Reading antibody swaps against a Rhizoctonia solani barrel protein

The target is the stress-response A/B barrel domain-containing protein from Rhizoctonia solani: MIIHFVLFKLKSQPGATQEQLDEFKKSARREIADALGKVPGPFVPMQFGAPLLTERTKDYDFALFARFKDRTALDAYAVSDEHTSVVNNVIRPRTELEETIDYDLEIPDDTW

The starting antibody Fv, numbered sequentially along each chain: VH: EVQLVESGGGLVKPGGSLKLSCAASGFTFSDYFMSWVRQTPEKRLEWVAMIYSSSGSTYYPDSVKGRFTISRDNAKNTLYLQMSSLRSEDTAMYYCARDYYPGGLDYWGQGTLVTVSA VL: DIQMTQSPASQSASLGESVTITCLASQTINLFLAWYQQKPGKSPQLLIYAANNLEDGVPSRFSGSGSGTKFSFKISSLQAEDFVSYYCQQNYGFFLTFGGGTKLEIK

Modelled complex:
């Protein structure tokens, strides 16, 4: 089983009040989750969240956690037209995409 | 209290056009993907369109692609379905539905009836 | 396109019995299946999402199971209000398809 773990930095907006920025980030998280979550590939629904505590997050403020059956499923997801469309139309406008951390690891399926 | 209210249904001849509206309230409309789903006289449910919350991307099945256009006005909390080149098989109750990942279509309107009759 | 084959199309049962409805997908949809209830004259209502998760407020006598291509929906201890129609729906991706429906009738 492949764990696909991604950390995003949501865009900040110069001159925005804290309230405006919080509302922008809340809306950004929701649209990213809803759009990425619909992309075929994951074994179970993807999970998304904001950090519980911000002191040690290095300004990352949105995460996703996804499970893929194998590397072939992850690779197909990553190059799919559906994924590319979400990246360009939803993620890029709302994140510092060049700062995104993508950390994929393999775990045993049956060792629970 | 989430509410979705469809309007604009009616009787139309084959080849005609009709524009449906869905007024949304009780939630932040601009945060949600929205769909149109129709129910035929035989009680079959058929999804006919989906639109993203703000980015403008849309999806259609082949049965309506090129004839139906989904759109939204987030400032007015309103979803639309422009239907053209209507056929008798488009006769159905048309529902507006909120699309919620991973829960599916979690809230539906009451529907608006479209009858296409030769 | 992913086709959903729902069976049976109709079923009779008595109060207090249990019933099982099945849906078959034409290709794997992993766990991305929902179940809806539709009462006469009303719009559908979501009961179960992601194959086995009950929507808030749905009684525990409703349950779902399965993965991949074969899914089951079970109602334990049938009550009078349960004798209505039920639909499965796949949401694996951006194209949604519904099963043909099951009408549950009191015997």
């Amino acid at each position: 089983m492949i764990i696909h773990f991604v950390l995003f930095k949501l865009k900040s907006q110069p001159g925005a009040t804290q309230e405006q920025l919080d509302e922008f980030k809340k809306s950004a998280r929701r649209e990213i989750a809803d759009a990425l979550g619909k992309v075929p590939g994951p074994f179970v629904p993807m999970q998304f969240g904001a950090p519980l505590l911000t002191e040690r997050t290095k300004d990352y403020d949105f995460a996703l956690f996804a499970r893929f059956k194998d590397r072939t499923a992850l690779d197909a997801y990553a190059v799919s037209d559906e994924h590319t469309s979400v990246v360009n139309n939803v993620i890029r406008p709302r994140t510092e995409l060049e700062e995104t951390i993508d950390y994929d690891l393999e775990i045993p399926d049956d060792t629970w | 209290e989430v509410q979705l209210v469809e309007s604009g249904g009616g009787l139309v001849k084959p080849g005609g056009s009709l524009k449906l509206s869905c007024a949304a309230s009780g939630f932040t409309f601009s945060d949600y993907f929205m769909s149109w789903v129709r129910q035929t006289p035989e009680k079959r449910l058929e999804w006919v369109a989906m639109i993203y919350s703000s980015s403008g991307s849309t999806y259609y099945p082949d049965s309506v692609k090129g004839r139906f256009t989904i759109s939204r006005d987030n400032a007015k909390n309103t979803l639309y379905l422009q239907m053209s080149s209507l056929r008798s098989e488009d006769t159905a109750m048309y529902y507006c539905a909120r699309d919620y990942y991973p829960g599916g279509l979690d809230y539906w309107g009451q529907g608006t009836l479209v009858t296409v009759s030769a | 396109d992913i086709q959903m084959t729902q069976s049976p199309a109709s079923q009779s049962a008595s109060l207090g019995e249990s019933v099982t409805i099945t849906c078959l997908a034409s290709q794997t949809i992993n766990l991305f299946l929902a179940w809806y209830q539709q009462k006469p004259g009303k719009s559908p209502q979501l009961l179960i999402y992601a194959a086995n998760n009950l929507e808030d407020g749905v009684p525990s006598r409703f349950s779902g199971s399965g993965s991949g291509t074969k899914f089951s929906f079970k109602i334990s201890s049938l009550q009078a209000e349960d004798f209505v129609s039920y639909y499965c729906q796949q949401n694996y991706g951006f194209f949604l398809t519904f099963g043909g429906g099951t009408k549950l009738e009191i015997k």

Every structure and binding outcome here is a computed prediction, not a measurement.

VH S53 hydrogen-bonds to target E31, and VH Y100 rests against target R30. Does VH S53T + VH Y100F undermine what the starting design does well?

Result: Yes, severely, in the prediction. The mutant finds no reliable pose, so contacts cannot explain the loss. The start remains the working design.

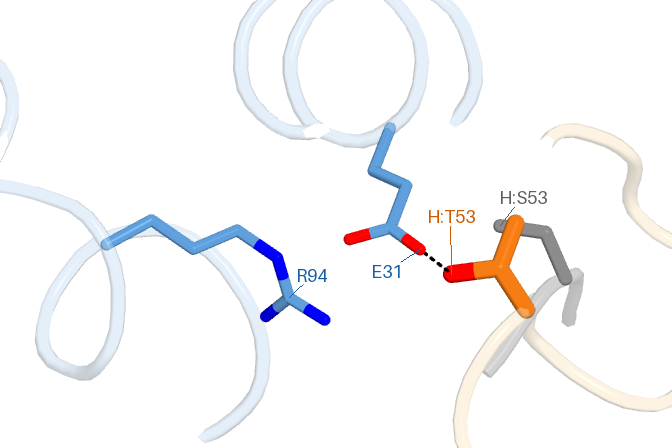
VH S53T beside target E31 and R94, with the old side chain gray, the new one orange and target residues blue. These views use one predicted model apiece and draw its polar contacts as dashes; the text follows the consensus of the predictions, so the two can differ.

VH S57 hydrogen-bonds to target N89, while VL F32 lies against target V44 and P45. Is VH S57I + VL F32Y likely to gain or lose affinity?

Result: It is predicted to gain, and becomes the working design. VH I57 now packs against target N89, and VL Y32 keeps the old ring's partners. VL N30 and VL Y92 add contacts with target G41, although VH Y32 lets go of target R30. A closer fit along the target loop may help, but neither swap is tested alone.

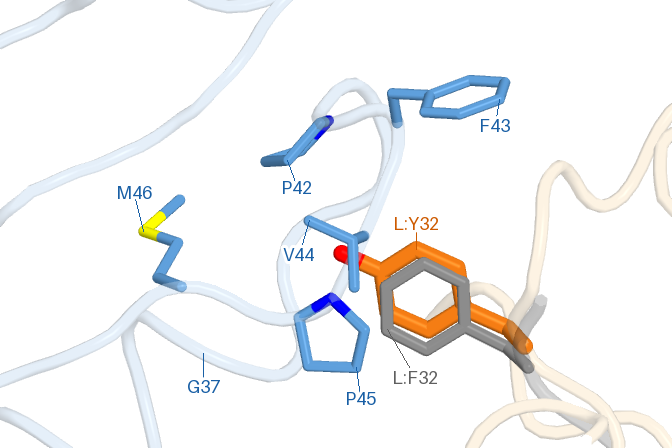
VL F32Y beside target G37, V44 and P45.

VH F33 covers target D34, A35 and K38, and VH S53 bonds to target E31. VL N30 bonds to the backbone of target G41 and P42 and touches F43. Where does VH F33N + VH S53N + VL N30I land relative to the working design?

Result: Far below it in predicted binding, with no dependable pose. Removing a ring from the target helix and a polar group from the target loop could each be costly.

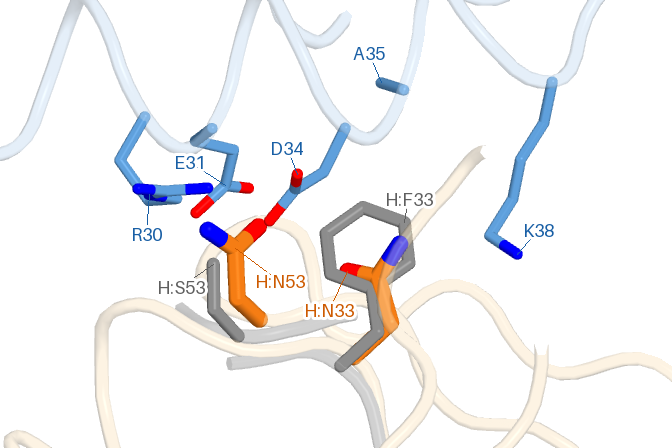
VH F33N + VH S53N laid onto the earlier pose, near target E31, D34, A35 and K38.

VH D31 touches target R30, close to where VH F33 meets target D34, A35 and K38. How would you characterise the impact of VH D31S + VH F33Y on the bound state?

Result: The modelled bound state is greatly destabilised, and its geometry is uncertain. There may be no room for a hydroxyl on VH F33, though losing the aspartate's charge near target R30 could also matter.

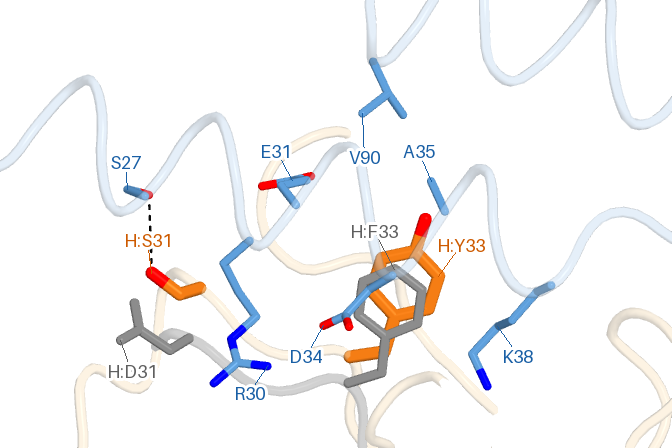
VH D31S + VH F33Y near target R30, D34, A35 and K38.

VL Y92 lies on target P40 and G41, bonding to the latter's backbone, and VL F94 touches target K38, V39 and E82. Is VL Y92R + VL F94I harmful or helpful to the complex?

Result: Very harmful, by prediction, leaving no trustworthy pose. Both aromatic rings go at once, and a charged arginine and a smaller isoleucine may be poor substitutes for their flat surfaces.

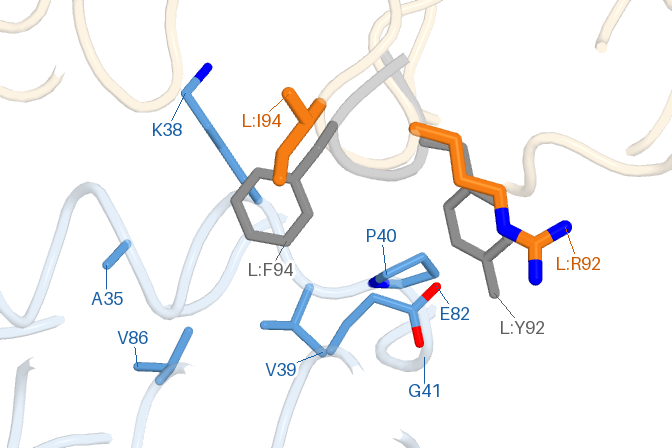
VL Y92R + VL F94I near target K38, P40, G41 and E82.

VH S54 hydrogen-bonds to target E31 and R94. VL L31 touches target F43 and V44, with a backbone bond to F43, and VL Y92 holds target P40 and G41. Does VH S54N + VL L31F + VL Y92M undermine the working design?

Result: No, it is predicted to build on it, and all three swaps carry forward. VL F31 spans target F43, V44 and P45, while VL M92 keeps only target P40 and VH N54 bonds to target E31 through its own backbone. VL Y32 trades target V44 for K38 and gains hydrogen bonds to the backbone of target G37 and V39. These bonds and the broader loop packing plausibly outweigh the bonds lost to target G41, though no single swap can take the credit.

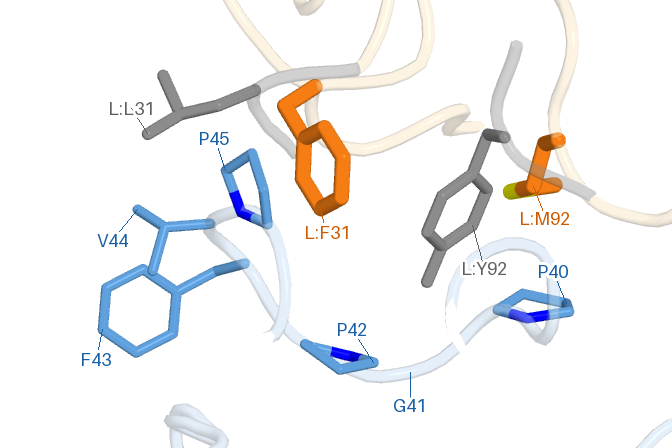
VL L31F + VL Y92M along the target loop from P40 to P45.

VH F33 now sits against target E31, D34, A35 and K38, and VH S55 hydrogen-bonds to target E31 and R94. Would you expect VH F33W + VH S55D to gain or lose affinity?

Result: A large loss is predicted, and no convincing pose emerges. Tryptophan may be too bulky against the helix, and aspartate would bring a negative charge close to the acidic target E31.

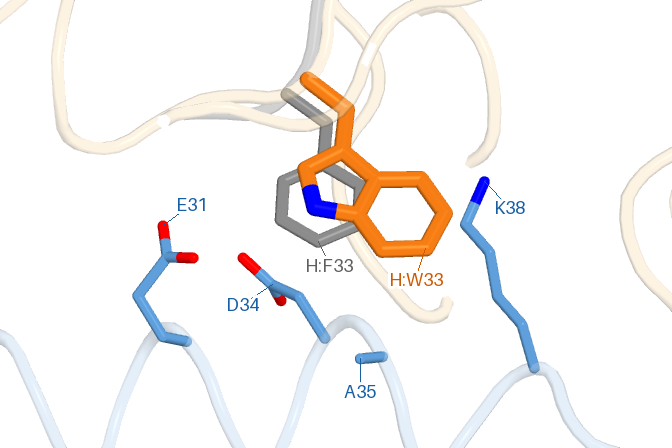
VH F33W beside target E31, D34, A35 and K38.

VH Y52 leans on target A35 and V90, whereas VL E55 has no lasting contact with the target. Where does VH Y52F + VL E55A land relative to the working design?

Result: Above it in the prediction, so this mutant takes over. VH F52 keeps the same partners, VL A55 still makes no steady contact, and VH S55 loses its bond to target R94. The contacts do not explain the gain. A ring without a hydroxyl may suit this nonpolar patch better, but removing the VL charge could contribute too.

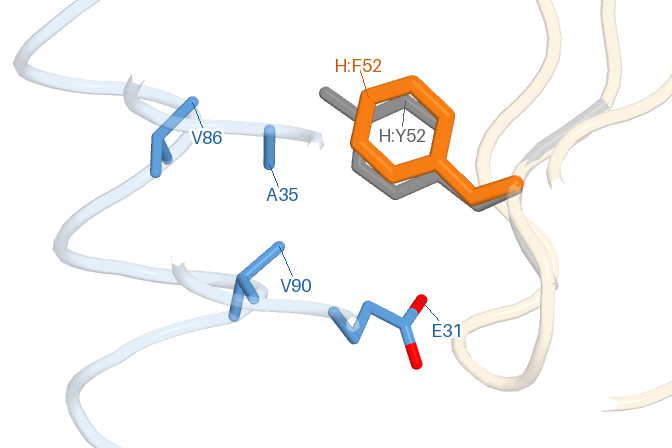
VH Y52F beside target A35, V86 and V90.

VH Y32 is again hydrogen-bonded to target R30, and VH F52 covers target A35 and V90. What does VH Y32W + VH F52D do to the bound state?

Result: The computed bound state is strongly destabilised, with no settled pose. A likely cause is the aspartate, since burying a charge against alanine and valine is expensive, but the tryptophan may share the blame.

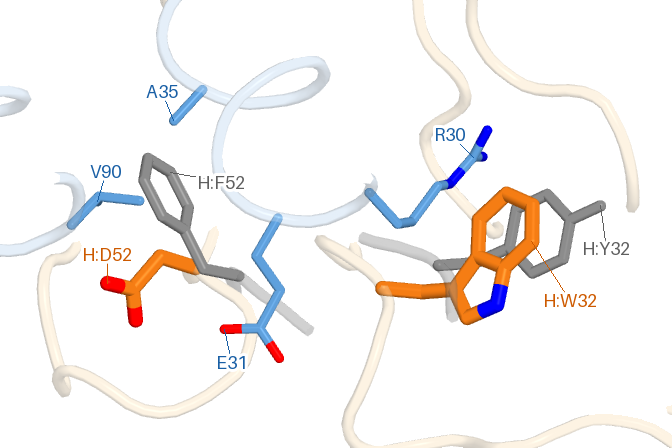
VH Y32W + VH F52D near target R30, A35 and V90.

VH Y59 only grazes target S85, while VL F31 lies across target F43, V44 and P45. Is VH Y59S + VL F31Y harmful or helpful?

Result: Harmful to the modelled complex. VL Y31 keeps the loop contacts, but VH S59 has no steady partner. Elsewhere, VH M50 and VH F52 pick up target K38, while VH F33 loses target E31 and VL F94 loses target A35. The fit along the helix seems to shift, without revealing which swap is responsible.

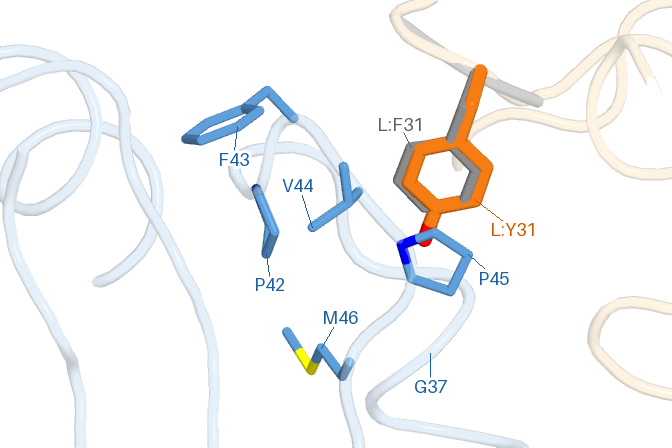
VL F31Y beside target F43, V44 and P45.

VH Y101 touches target D34, G37 and F48 and bonds to the backbone of target M46. VL F31 covers target F43 to P45, and VL F94 meets target A35, K38, E82 and V86. Does VH Y101V + VL F31M + VL F94Y undermine this arrangement?

Result: Yes, predicted binding falls sharply. VH V101 touches target D34, G37 and K38 but no longer reaches M46 or F48. VL M31 gains a backbone bond to target F43 but gives up P45, and VL Y94 bonds to the backbone of target A35 but gives up V86. The new hydrogen bonds apparently cannot repay the lost reach and packing.

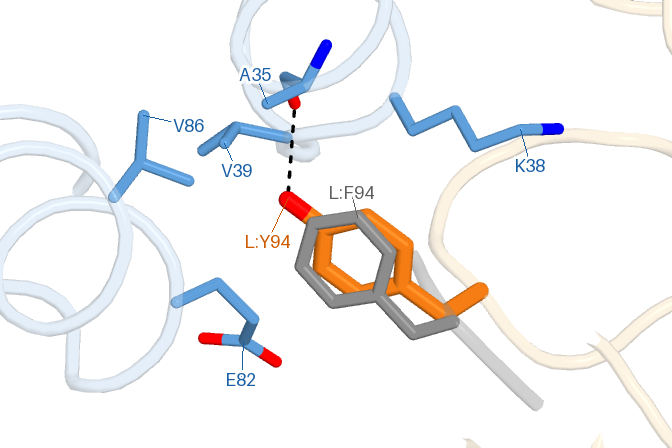
VL F94Y among target A35, K38, E82 and V86.

VH D99 forms a salt bridge with target K38. VH Y101 reaches target D34, G37, M46 and F48, and VL F94 contacts target A35, K38, E82 and V86. Is affinity likely to rise or fall with VH D99Y + VH Y101Q + VL F94N?

Result: It is expected to fall steeply, and the mutant cannot be placed with confidence. Target K38 would lose both its charge partner and a neighbouring ring, which probably compounds the removal of VH Y101.

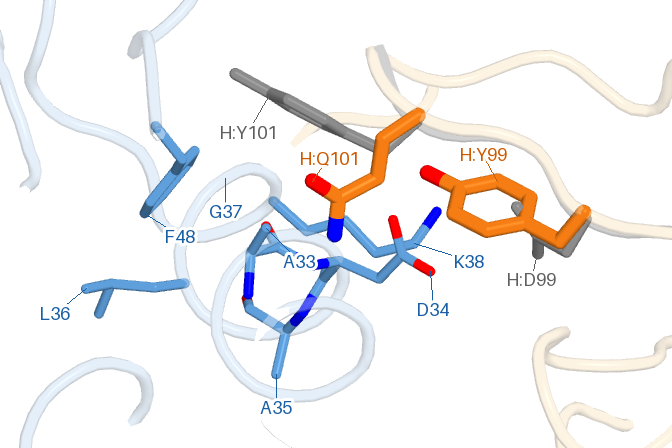
VH D99Y + VH Y101Q laid onto the earlier pose, near target D34, G37, K38 and F48.

VH Y32 bonds to target R30, VH F52 touches target A35 and V90, and VL F31 rests on target F43 to P45. Where does VH Y32L + VH F52M + VL F31Y land?

Result: Below the working design in predicted binding. VH M52 and VL Y31 keep their positions' partners, and the tyrosine adds a bond to the backbone of target V44. VH L32, however, loses target R30. That may explain the drop, although both mutants carrying VL F31Y fare worse.

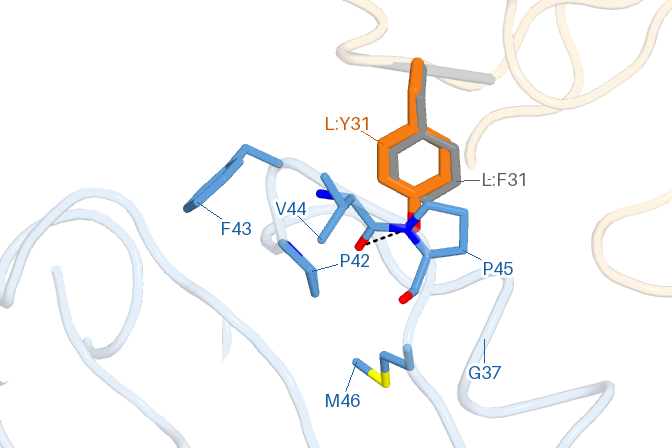
VL F31Y against the target loop from P42 to M46.

VH S53 bonds to target E31, and VH P102 sits against target P45. Does VH S53N + VH P102E harm or help the complex?

Result: It does great harm in the prediction, and the antibody adopts a different pose. VH N53 bonds to target R94, and VH E102 forms a salt bridge with target R92. The original fit may depend on the compact serine or proline, and a new salt bridge need not mean a better interface.

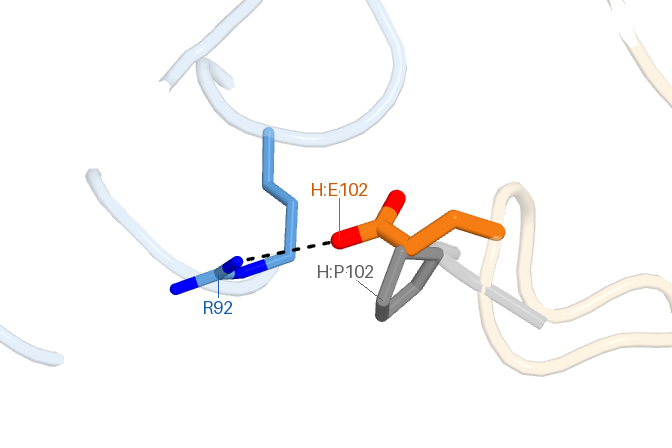
VH P102E near target R92, with the earlier binder laid onto the mutant's pose.

VH D31 just brushes target R30 and D34, while VH Y32 hydrogen-bonds to target R30. How does VH D31G + VH Y32W affect the bound state?

Result: The predicted bound state is destabilised. VH G31 bonds to target R30 through its backbone, and VH W32 packs against that arginine without the tyrosine's hydrogen bond. This may be a poor exchange, or glycine may loosen the antibody loop.

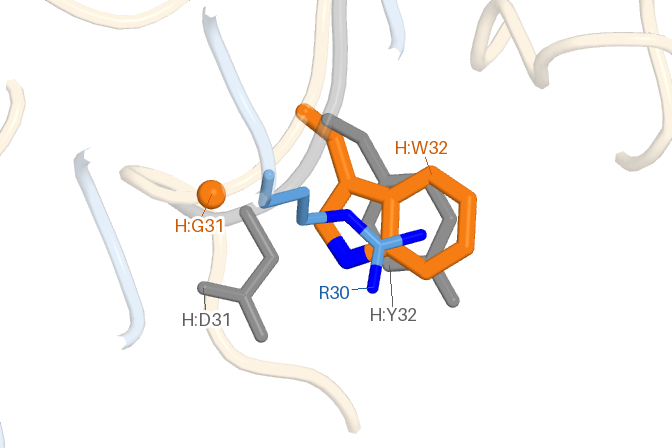
VH D31G + VH Y32W beside target R30.

The best design overall carries VH Y52F + VH S54N + VH S57I + VL L31F + VL F32Y + VL E55A + VL Y92M. It is predicted to bind far better than the start, through a confidently modelled interface.

Its sequence: VH: EVQLVESGGGLVKPGGSLKLSCAASGFTFSDYFMSWVRQTPEKRLEWVAMIFSNSGITYYPDSVKGRFTISRDNAKNTLYLQMSSLRSEDTAMYYCARDYYPGGLDYWGQGTLVTVSA VL: DIQMTQSPASQSASLGESVTITCLASQTINFYLAWYQQKPGKSPQLLIYAANNLADGVPSRFSGSGSGTKFSFKISSLQAEDFVSYYCQQNMGFFLTFGGGTKLEIK

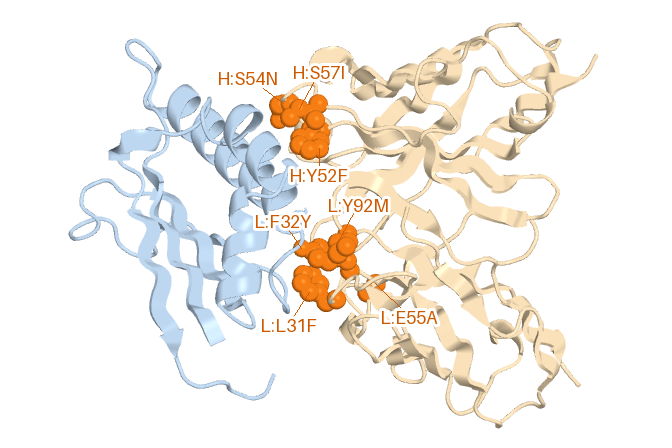
The whole final complex, with the target pale blue, the binder pale orange and side chains that differ from the start as orange spheres.

So what does this target want? Along its helix from R30 to K38, the predictions favor aromatic packing from VH F33, VH F52, VH Y101 and VL F94, with the acidic VH D99 paired to target K38. They favor neutral hydrogen-bonding partners for the nearby charges: VH Y32 for target R30, and the small VH S53, N54 and S55 for target E31. VH I57 adds nonpolar contact with target N89.

Along the target loop from V39 to M46, the predictions favor nonpolar side chains at VL F31, VL M92 and VH P102, with VL N30, VL Y32 and VH Y101 bonding to the target backbone.

They disfavor mutants that replace VH Y32, VH F33, VH S53, VH Y101 or VL F94, add a hydroxyl to VL F31, or put an acid at VH 52, 55 or 102. Because every swap comes in company, these warnings apply most firmly to the combinations tried.